# A minibinder for archaeal HisH: review of the interface

The target is an archaeal HisH, the subunit of imidazole glycerol phosphate synthase that releases ammonia from glutamine.

Target sequence: MVKISIFDYGAGNIFSLQSSLQRNGAQVSIINDFEESSEVDGIVLPGVGNFDPAIISINKCKTGFSRFIEKNIPVLGICLGMEMLFEKSEEGQLAGLDIIEGEVLSLPKNLVKIPHIGWNSLEITDKKSKLFEGIPNKSWVYFVHSYYTKPKNSDIITSKSNYGVHIPASIEIDSIYCTQFHPEKSSTTGEKMIKNFINICKRSK

Starting binder, 79 residues: SFLIYLRKLIRFYFRQRRKVRRAKRDGVSLKEVKRRFMAAQLDLADELMASGEDITEREMRATDAVFQAVYEVIQEVYK

The predicted pose of the binder on its target:
């Protein structure tokens, strides 16, 4: 059984993510300290919370998190969890985890309503994406965010969504998988992505 | 069904409208009201997905319409 840890920043709203992972065959642990983690097959950074408090939480156990990255343990970063991996964010004052080159920017308030809320379709830009196995182009997913990521290397972007700008909706690089949307709230399409992430964790063992 | 889904959306609309009006009276900033609205939408998504059934295009459009309506309440209250 695949062992997956969800990191809890203390912001709540983790139940549907935990339930989706469990339904798809994962043994799930909720943790707030990577230094207390033992053997895990994957890590999930959930999408609830604010940038600076979440960075503070992970920085308390950054050595443990860095060790998982160095071991190529699959990481799924959802929304805020995706944003935290970048160098910096306009949402906060603290430096990001700097795992992915690039920055996080505010959505263009002169072009769109902020936050970007609700269902939007995906343009899948990488047909070899592991997260998108069995998922058709133009599938609908659920967004709730005020900021978007701008990777320095656009080749790691696996899907985009149109909301004033072409938003990088998902990223895959090395063992790191990210979505700006919430797969745990994206109906059957999101459920398939959660299953695909579990399969990635299985293959990595 | 669509009617059950729509009822949940309508209840959400009126609940949010009341919360936005209360927040304004309590001196809550526009930024914080928008943050609270985002958090409430995540909770609604959990409720709407509890059945495990696929979401239909009609349900997606209804969801977007209700969220737009709440956003317009926020704009009116905070203008």
């Amino acid at each position: 059984m695949v062992k997956i840890s969800i990191f809890d920043y203390g912001a709540g709203n983790i139940f549907s993510l935990q339930s989706s992972l469990q339904r798809n065959g994962a043994q799930v642990s909720i943790i707030n300290d990577f230094e207390e983690s033992s053997e895990v097959d994957g890590i999930v950074l959930p999408g609830v919370g604010n940038f600076d408090p979440a960075i503070i939480s992970i920085n308390k156990c950054k050595t443990g998190f860095s060790r998982f990255i160095e071991k190529n343990i699959p990481v799924l970063g959802i929304c805020l969890g995706m944003e935290m991996l970048f160098e910096k964010s306009e949402e906060g004052q603290l430096a990001g985890l700097d795992i992915i080159e690039g920055e996080v920017l505010s959505l263009p308030k002169n072009l769109v309503k902020i936050p970007h809320i609700g269902w939007n379709s995906l343009e899948i830009t990488d047909k070899k994406s592991k997260l998108f196995e069995g998922i058709p182009n133009k599938s609908w997913v659920y967004f709730v965010h005020s900021y978007y990521t701008k990777p320095k290397n656009s080749d790691i972007i696996t899907s985009k969504s149109n909301y004033g700008v072409h938003i990088p909706a998902s990223i895959e690089i090395d063992s790191i998988y990210c979505t700006q949307f919430h797969p745990e709230k994206s109906s059957t399409t999101g459920e398939k992505m959660i299953k695909n992430f579990i399969n990635i964790c299985k293959r990595s063992k | 069904s669509f009617l059950i889904y729509l009822r949940k959306l309508i209840r959400f609309y009126f609940r949010q409208r009341r919360k936005v009006r209360r927040a304004k009276r309590d001196g809550v900033s526009l930024k914080e009201v928008k943050r609270r609205f985002m958090a409430a939408q995540l909770d609604l998504a959990d409720e709407l997905m509890a059945s495990g059934e696929d979401i239909t295009e009609r349900e997606m459009r209804a969801t977007d319409a209700v969220f737009q309506a709440v956003y317009e309440v926020i704009q009116e209250v905070y203008k």

The site on HisH consists mostly of strands and loops. The strands present W119, W140, Y142, V144 and H145, and one loop supplies K113, P115, I117 and G118. More polar surface comes from N13, S16 and the stretch from H182 to T188, which includes K185. The binder meets this site with helix 2, helix 3 and the loop between them.

All structures and outcomes here are computed, with each candidate scored at its predicted interface, and none is measured. Each candidate is made from the best design so far, the incumbent, and compared with it.

## Binder residues facing target W119

The first candidate, M60→F, is predicted to bind more weakly than the starting design. The methionine, on binder helix 3, lies against target W119 and W140. The model cannot place the variant with confidence, so there are no new contacts to inspect. One possibility is that a rigid ring fits against the tryptophans less readily than a flexible chain.

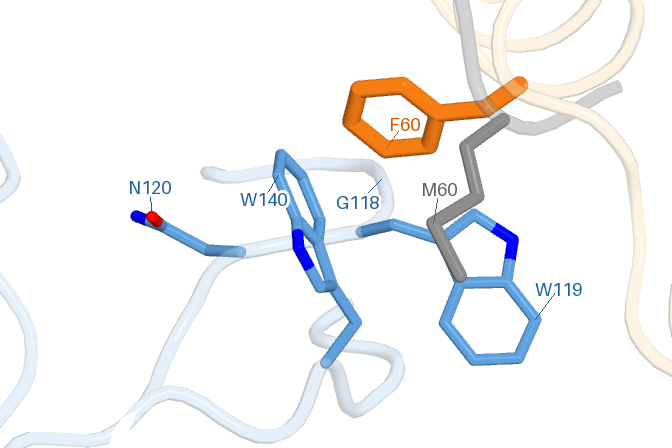
M60→F is shown near target W119 and W140, with the old side chain gray, the new one orange and target residues blue. The close-ups each come from a single predicted structure, whose polar contacts are dashed; the description keeps to bonds found in a majority of the models.

I55→L, in the binder's loop, scores below the incumbent. Isoleucine touches target W119 and S187, and its backbone hydrogen-bonds to S187. Leucine has the same size and similar hydrophobicity, which suggests that the position of the branch matters, although no reliable pose is available to confirm it.

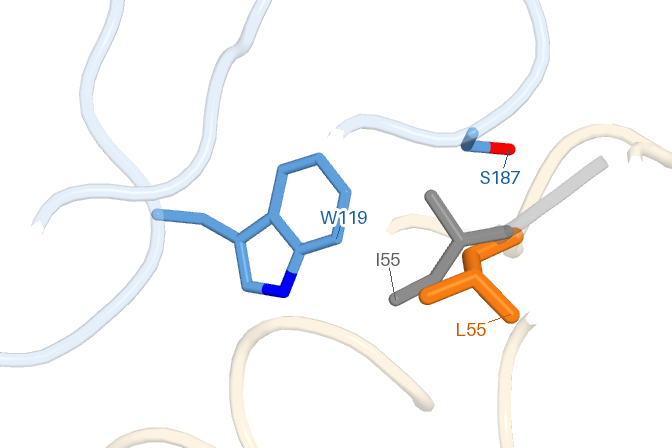
I55→L is drawn with target W119 and S187.

## Binder helix 2 and the adjoining loop

With L42→E, the design is less likely to bind, by the model. The leucine on helix 2 rests against target V144, H182 and K185. Glutamate might in principle pair with that lysine, but no dependable complex emerges. The cost of putting a charge where a hydrocarbon side chain packs is a plausible reason.

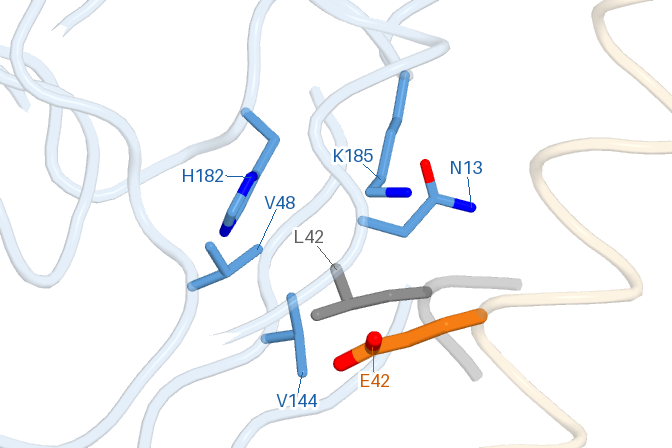
L42→E appears among target V48, V144, H182 and K185.

The double replacement L42→F/D43→T underperforms in silico. It enlarges the side chain facing target V144, H182 and K185, and removes the aspartate that hydrogen-bonds to target N13. The resulting binding mode is uncertain, and the loss cannot be assigned to either change alone.

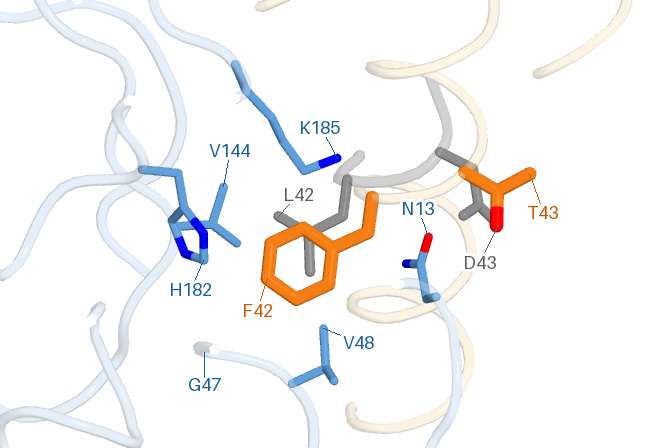
L42→F/D43→T is shown with target N13, V48, V144, H182 and K185.

L42→H also gives a poorer predicted binder. A polar ring takes the place of the leucine beside target V144, H182 and K185, and the model settles on no convincing arrangement. Together, the candidates at this position suggest a preference for a medium-sized aliphatic side chain, though phenylalanine is tested only as part of a pair.

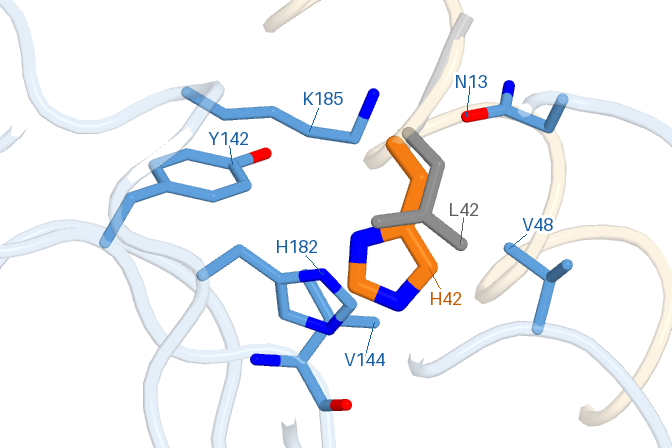
The L42→H variant is laid onto the earlier design's pose, beside target Y142, V144, H182 and K185.

A turn earlier on helix 2, M38→W is predicted to bind more weakly. Methionine reaches target P115, V144 and H145, and its unbranched chain can bend to follow an uneven surface. An indole may be too bulky or stiff to do the same, but the variant's structure is too uncertain to show a clash.

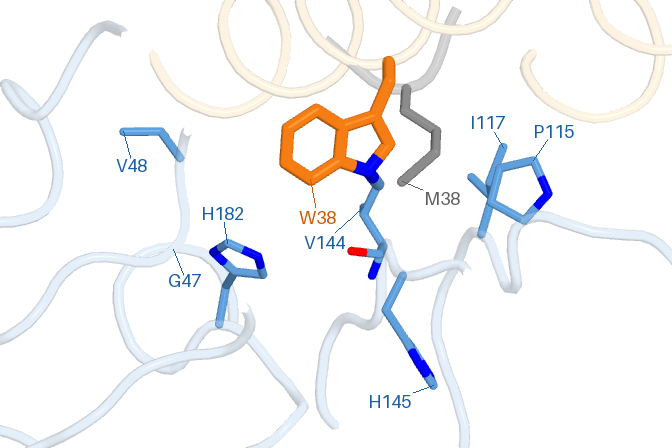
M38→W is drawn among target P115, I117, V144 and H145.

The loop replacement D54→T scores below the incumbent. Aspartate lies against target T188 and hydrogen-bonds to it. Threonine can also form hydrogen bonds, but it has a shorter reach, no charge and different backbone preferences. Without a trustworthy pose, these explanations cannot be separated.

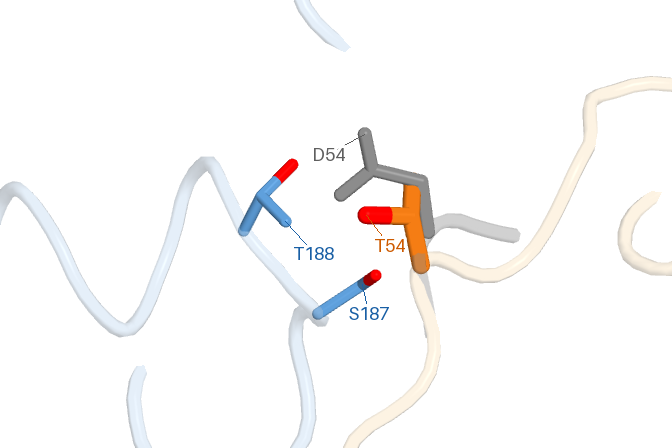
D54→T appears next to target S187 and T188.

By the model, M38→Q makes binding less likely. Glutamine keeps roughly the length and flexibility of methionine, while putting an amide at the position that faces target P115, V144 and H145. Its own contacts are unresolved, but the result suggests that matching the length is insufficient and that nonpolar character matters too.

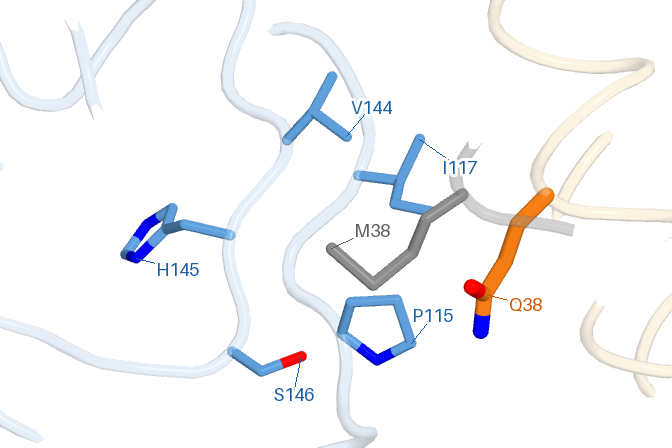
M38→Q is shown with target P115, I117, V144, H145 and S146.

M38→L/D43→L is a poorer predicted binder than the starting design, which remains the incumbent. Binder position 38 stays hydrophobic but becomes shorter and branched, and position 43 loses the side chain that can hydrogen-bond to target N13. The candidate has no well-defined placement on the target, and either replacement could be responsible.

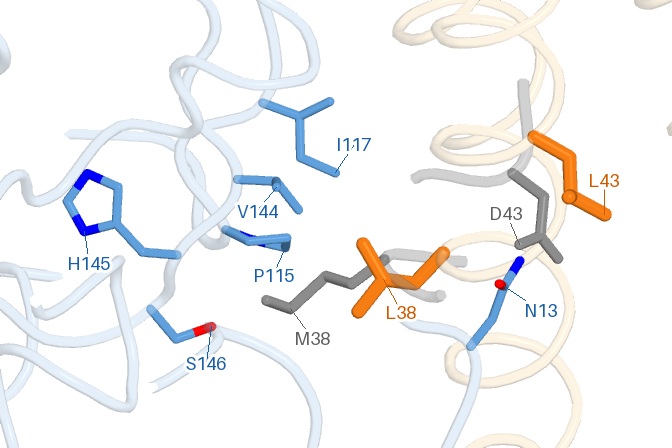
M38→L/D43→L is drawn with target N13, P115, V144 and H145.

## Around target W119 and K185

D64→N, on helix 3, is predicted to bind far more tightly and becomes the incumbent. Aspartate and asparagine both hydrogen-bond to the backbone of target W119, but asparagine also packs against that residue. A neutral amide is probably easier to bury beside a tryptophan than a carboxylate, and it can donate hydrogen bonds as well as accept them.

Contacts shift on helix 2 as well. Binder Q41 gains a hydrogen bond to target Y142 and packing against Y142 and V144. Meanwhile, binder M38 loses touch with target H145, binder L42 with target H182, and binder D43 no longer bonds to target N13. The large predicted gain comes despite those losses.

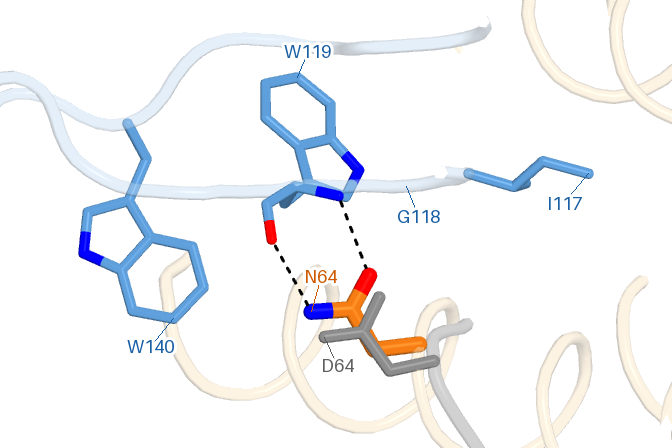
D64→N is shown beside target I117, G118, W119 and W140.

Added to the N64 design, D46→W scores far below it. The aspartate on helix 2 hydrogen-bonds to target S16 and forms a salt bridge with target K185. Tryptophan merely leans on S16, and binder M49 also loses its contact with target S187. Bulk appears to be a poor substitute for a polar partner on this part of HisH.

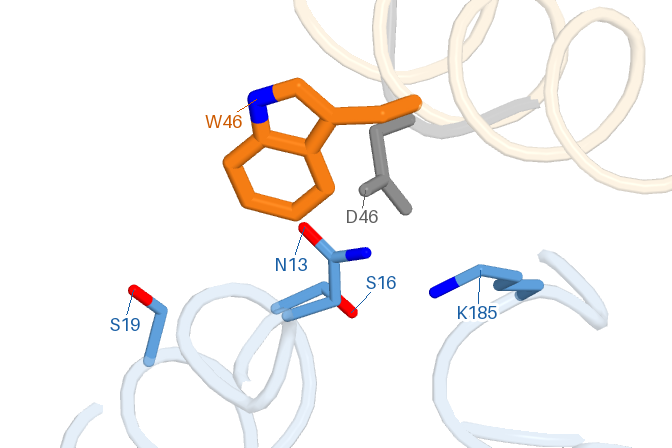
D46→W appears with target N13, S16, S19 and K185.

T63→I underperforms the incumbent in silico by a wide margin. Threonine and isoleucine both sit against target W119 from helix 3, so the contacts do not explain the drop. The lost hydroxyl or the added volume may matter. In either case, a neighbouring tryptophan does not guarantee that a more hydrophobic residue will help.

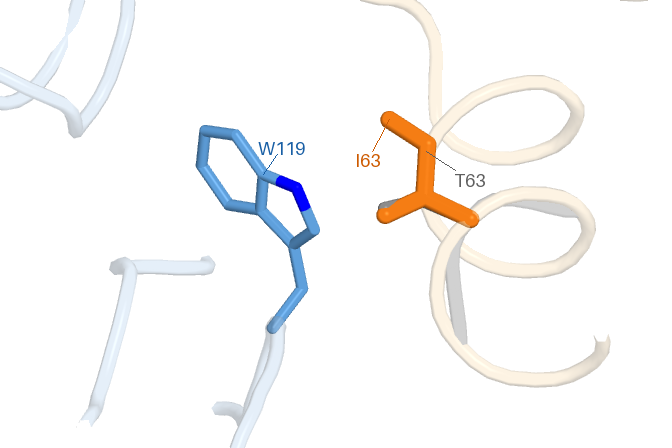
T63→I is drawn against target W119.

## Along target K113, I117 and Y142

The pair F67→L/Q68→D yields a better predicted binder, and both replacements are carried forward with N64. On helix 3, phenylalanine covers target I117, G118 and Y142, whereas leucine touches only I117 in this model. At binder position 68, glutamine's hydrogen bond and packing with target K113 give way to a salt bridge. Elsewhere, binder L42 picks up target V48, and binder D46 gains a hydrogen bond to target N13.

Charge pairing with the lysine is an attractive explanation, but the smaller leucine could also let the helices settle differently. Neither replacement is tested alone, so the credit belongs to the pair.

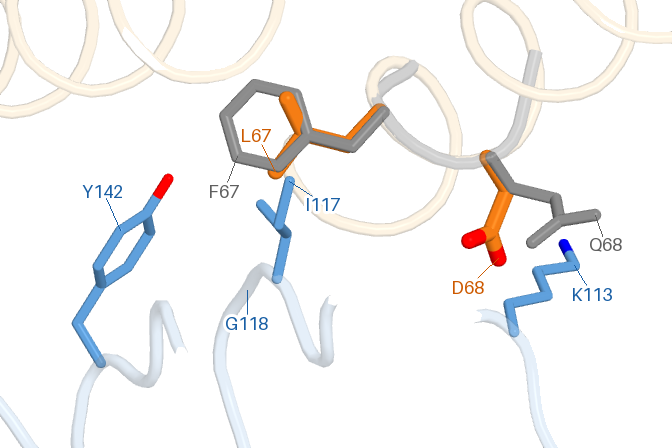
F67→L/Q68→D is shown with target K113, I117, G118 and Y142.

Q41→A outperforms that design in silico and joins N64, L67 and D68 in the incumbent. The glutamine on helix 2 contacts target I117 and V144 and hydrogen-bonds to target Y142. Alanine gives up V144 but keeps I117, and it bonds to Y142 through its backbone, which requires no polar side chain.

Binder L42 regains target H182 and binder N64 now touches target G118, while the bond from binder D46 to target N13 disappears. The added packing suggests that a small residue at position 41 lets the surrounding surface fit more closely.

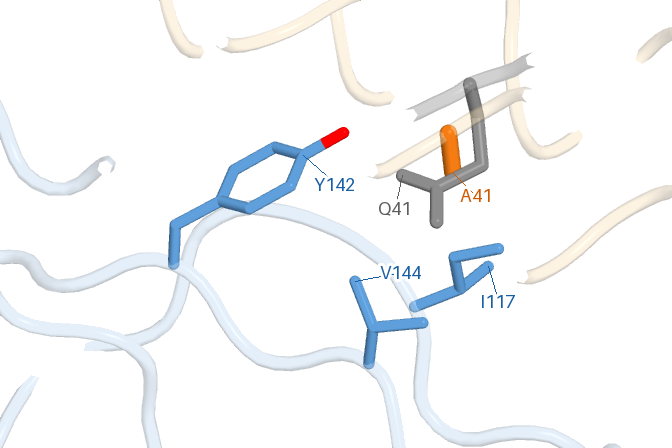
Q41→A is drawn with target I117, Y142 and V144.

## Facing target W140, K113 and K185

M60→E scores about level with the incumbent, so methionine stays. Glutamate lies against target W119 and W140 as methionine does, presumably using its methylene groups. Nearby, binder D54 loses a hydrogen bond to target S187, and binder E57 loses contact with target W140. Set beside M60→F, this suggests that a flexible chain matters more here than hydrophobicity, although the two candidates come from different incumbents.

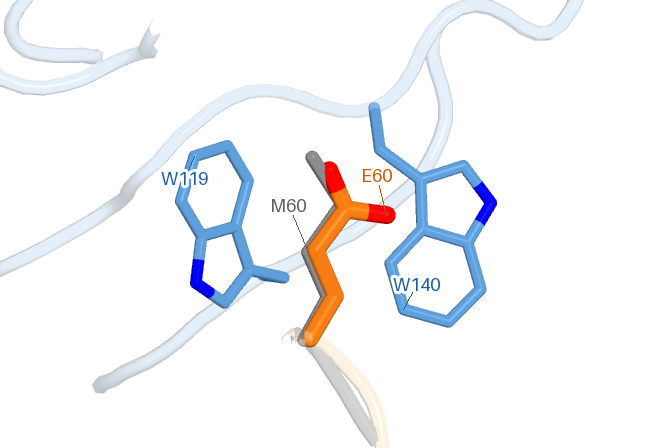
M60→E appears alongside target W119 and W140.

Predicted binding is essentially unchanged by E72→D, and the replacement is not kept. The glutamate, farther along helix 3, only grazes target K113, while aspartate forms a salt bridge with it. Binder D68 already pairs with that lysine, which may be why another acidic partner adds little.

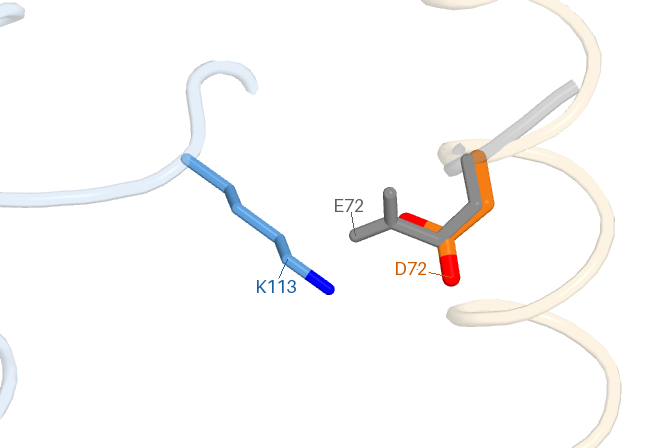
E72→D is shown with target K113.

D46→T performs on a par with the incumbent in silico, which leaves aspartate in place. The salt bridge with target K185 and the hydrogen bond to target S16 are exchanged for a hydrogen bond to K185, and binder M49 gains contact with target E184. Given the large loss with tryptophan, a compact polar partner for K185 seems more important than the negative charge itself.

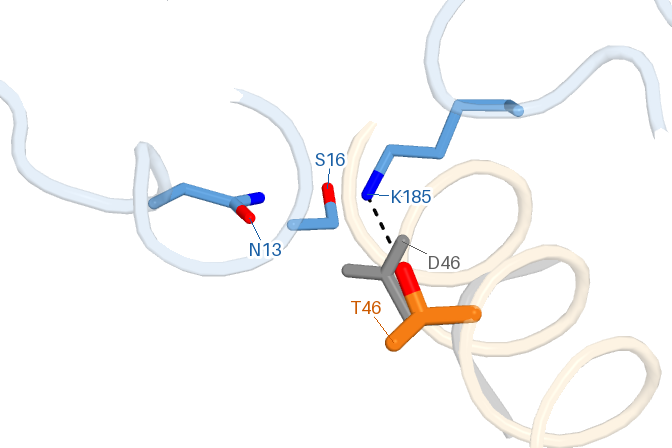
D46→T is drawn beside target N13, S16 and K185.

## The whole interface

The best design of the series carries Q41→A/D64→N/F67→L/Q68→D. It is predicted to bind far more tightly than the starting design, and its interface is modelled with confidence.

Final binder sequence: SFLIYLRKLIRFYFRQRRKVRRAKRDGVSLKEVKRRFMAAALDLADELMASGEDITEREMRATNAVLDAVYEVIQEVYK

In this complex, binder K34 hydrogen-bonds to the backbone of target I114 and rests on target P115, while binder E57 and R61 join M60 against target W140. Some contacts that drop out in earlier comparisons are present here: binder M38 with target H145, binder D43 with target N13, and binder L67 with target Y142. Contacts that come and go between models are weak grounds for explaining an outcome.

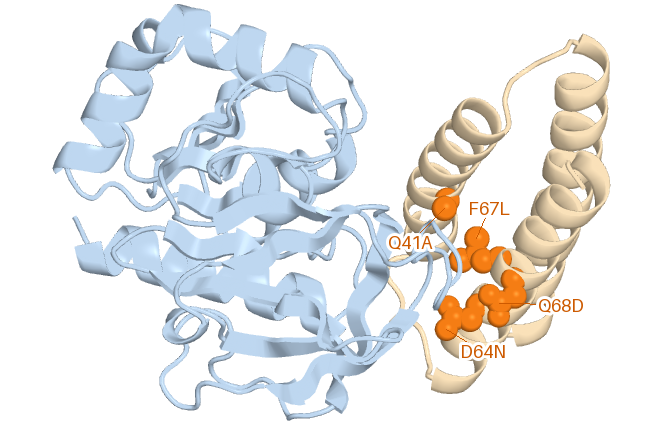
The final complex is shown with the target pale blue, the binder pale orange and the side chains that differ from the start as orange spheres.

## What this HisH surface wants from a binder

The predictions favor a neutral amide at binder position 64, bonded to the backbone of target W119 and packed against that residue. This is the largest gain in the series. Around the target's tryptophans, they favor keeping binder T63 and I55, with a flexible chain at position 60, where methionine and glutamate fare alike.

Across target P115, I117, Y142 and V144, the preferred helix 2 face is nonpolar, with alanine at 41, methionine at 38 and leucine at 42. Binder F37 and A45 also pack here but are never varied. The target's lysines are best matched by compact polar groups: aspartate or threonine at binder position 46 for K185, and aspartate at 68, tested only together with leucine at 67, for K113. A further salt bridge to K113 brings no clear predicted benefit.

The predictions argue most strongly against tryptophan at binder position 46 and isoleucine at 63. They also disfavor tryptophan or glutamine at 38, glutamate or histidine at 42, threonine at 54, leucine at 55, phenylalanine at 60, and both pairs that replace D43. That second group is tested only on the starting design and gives no reliable structures, so the chemical reasons for avoiding it remain tentative.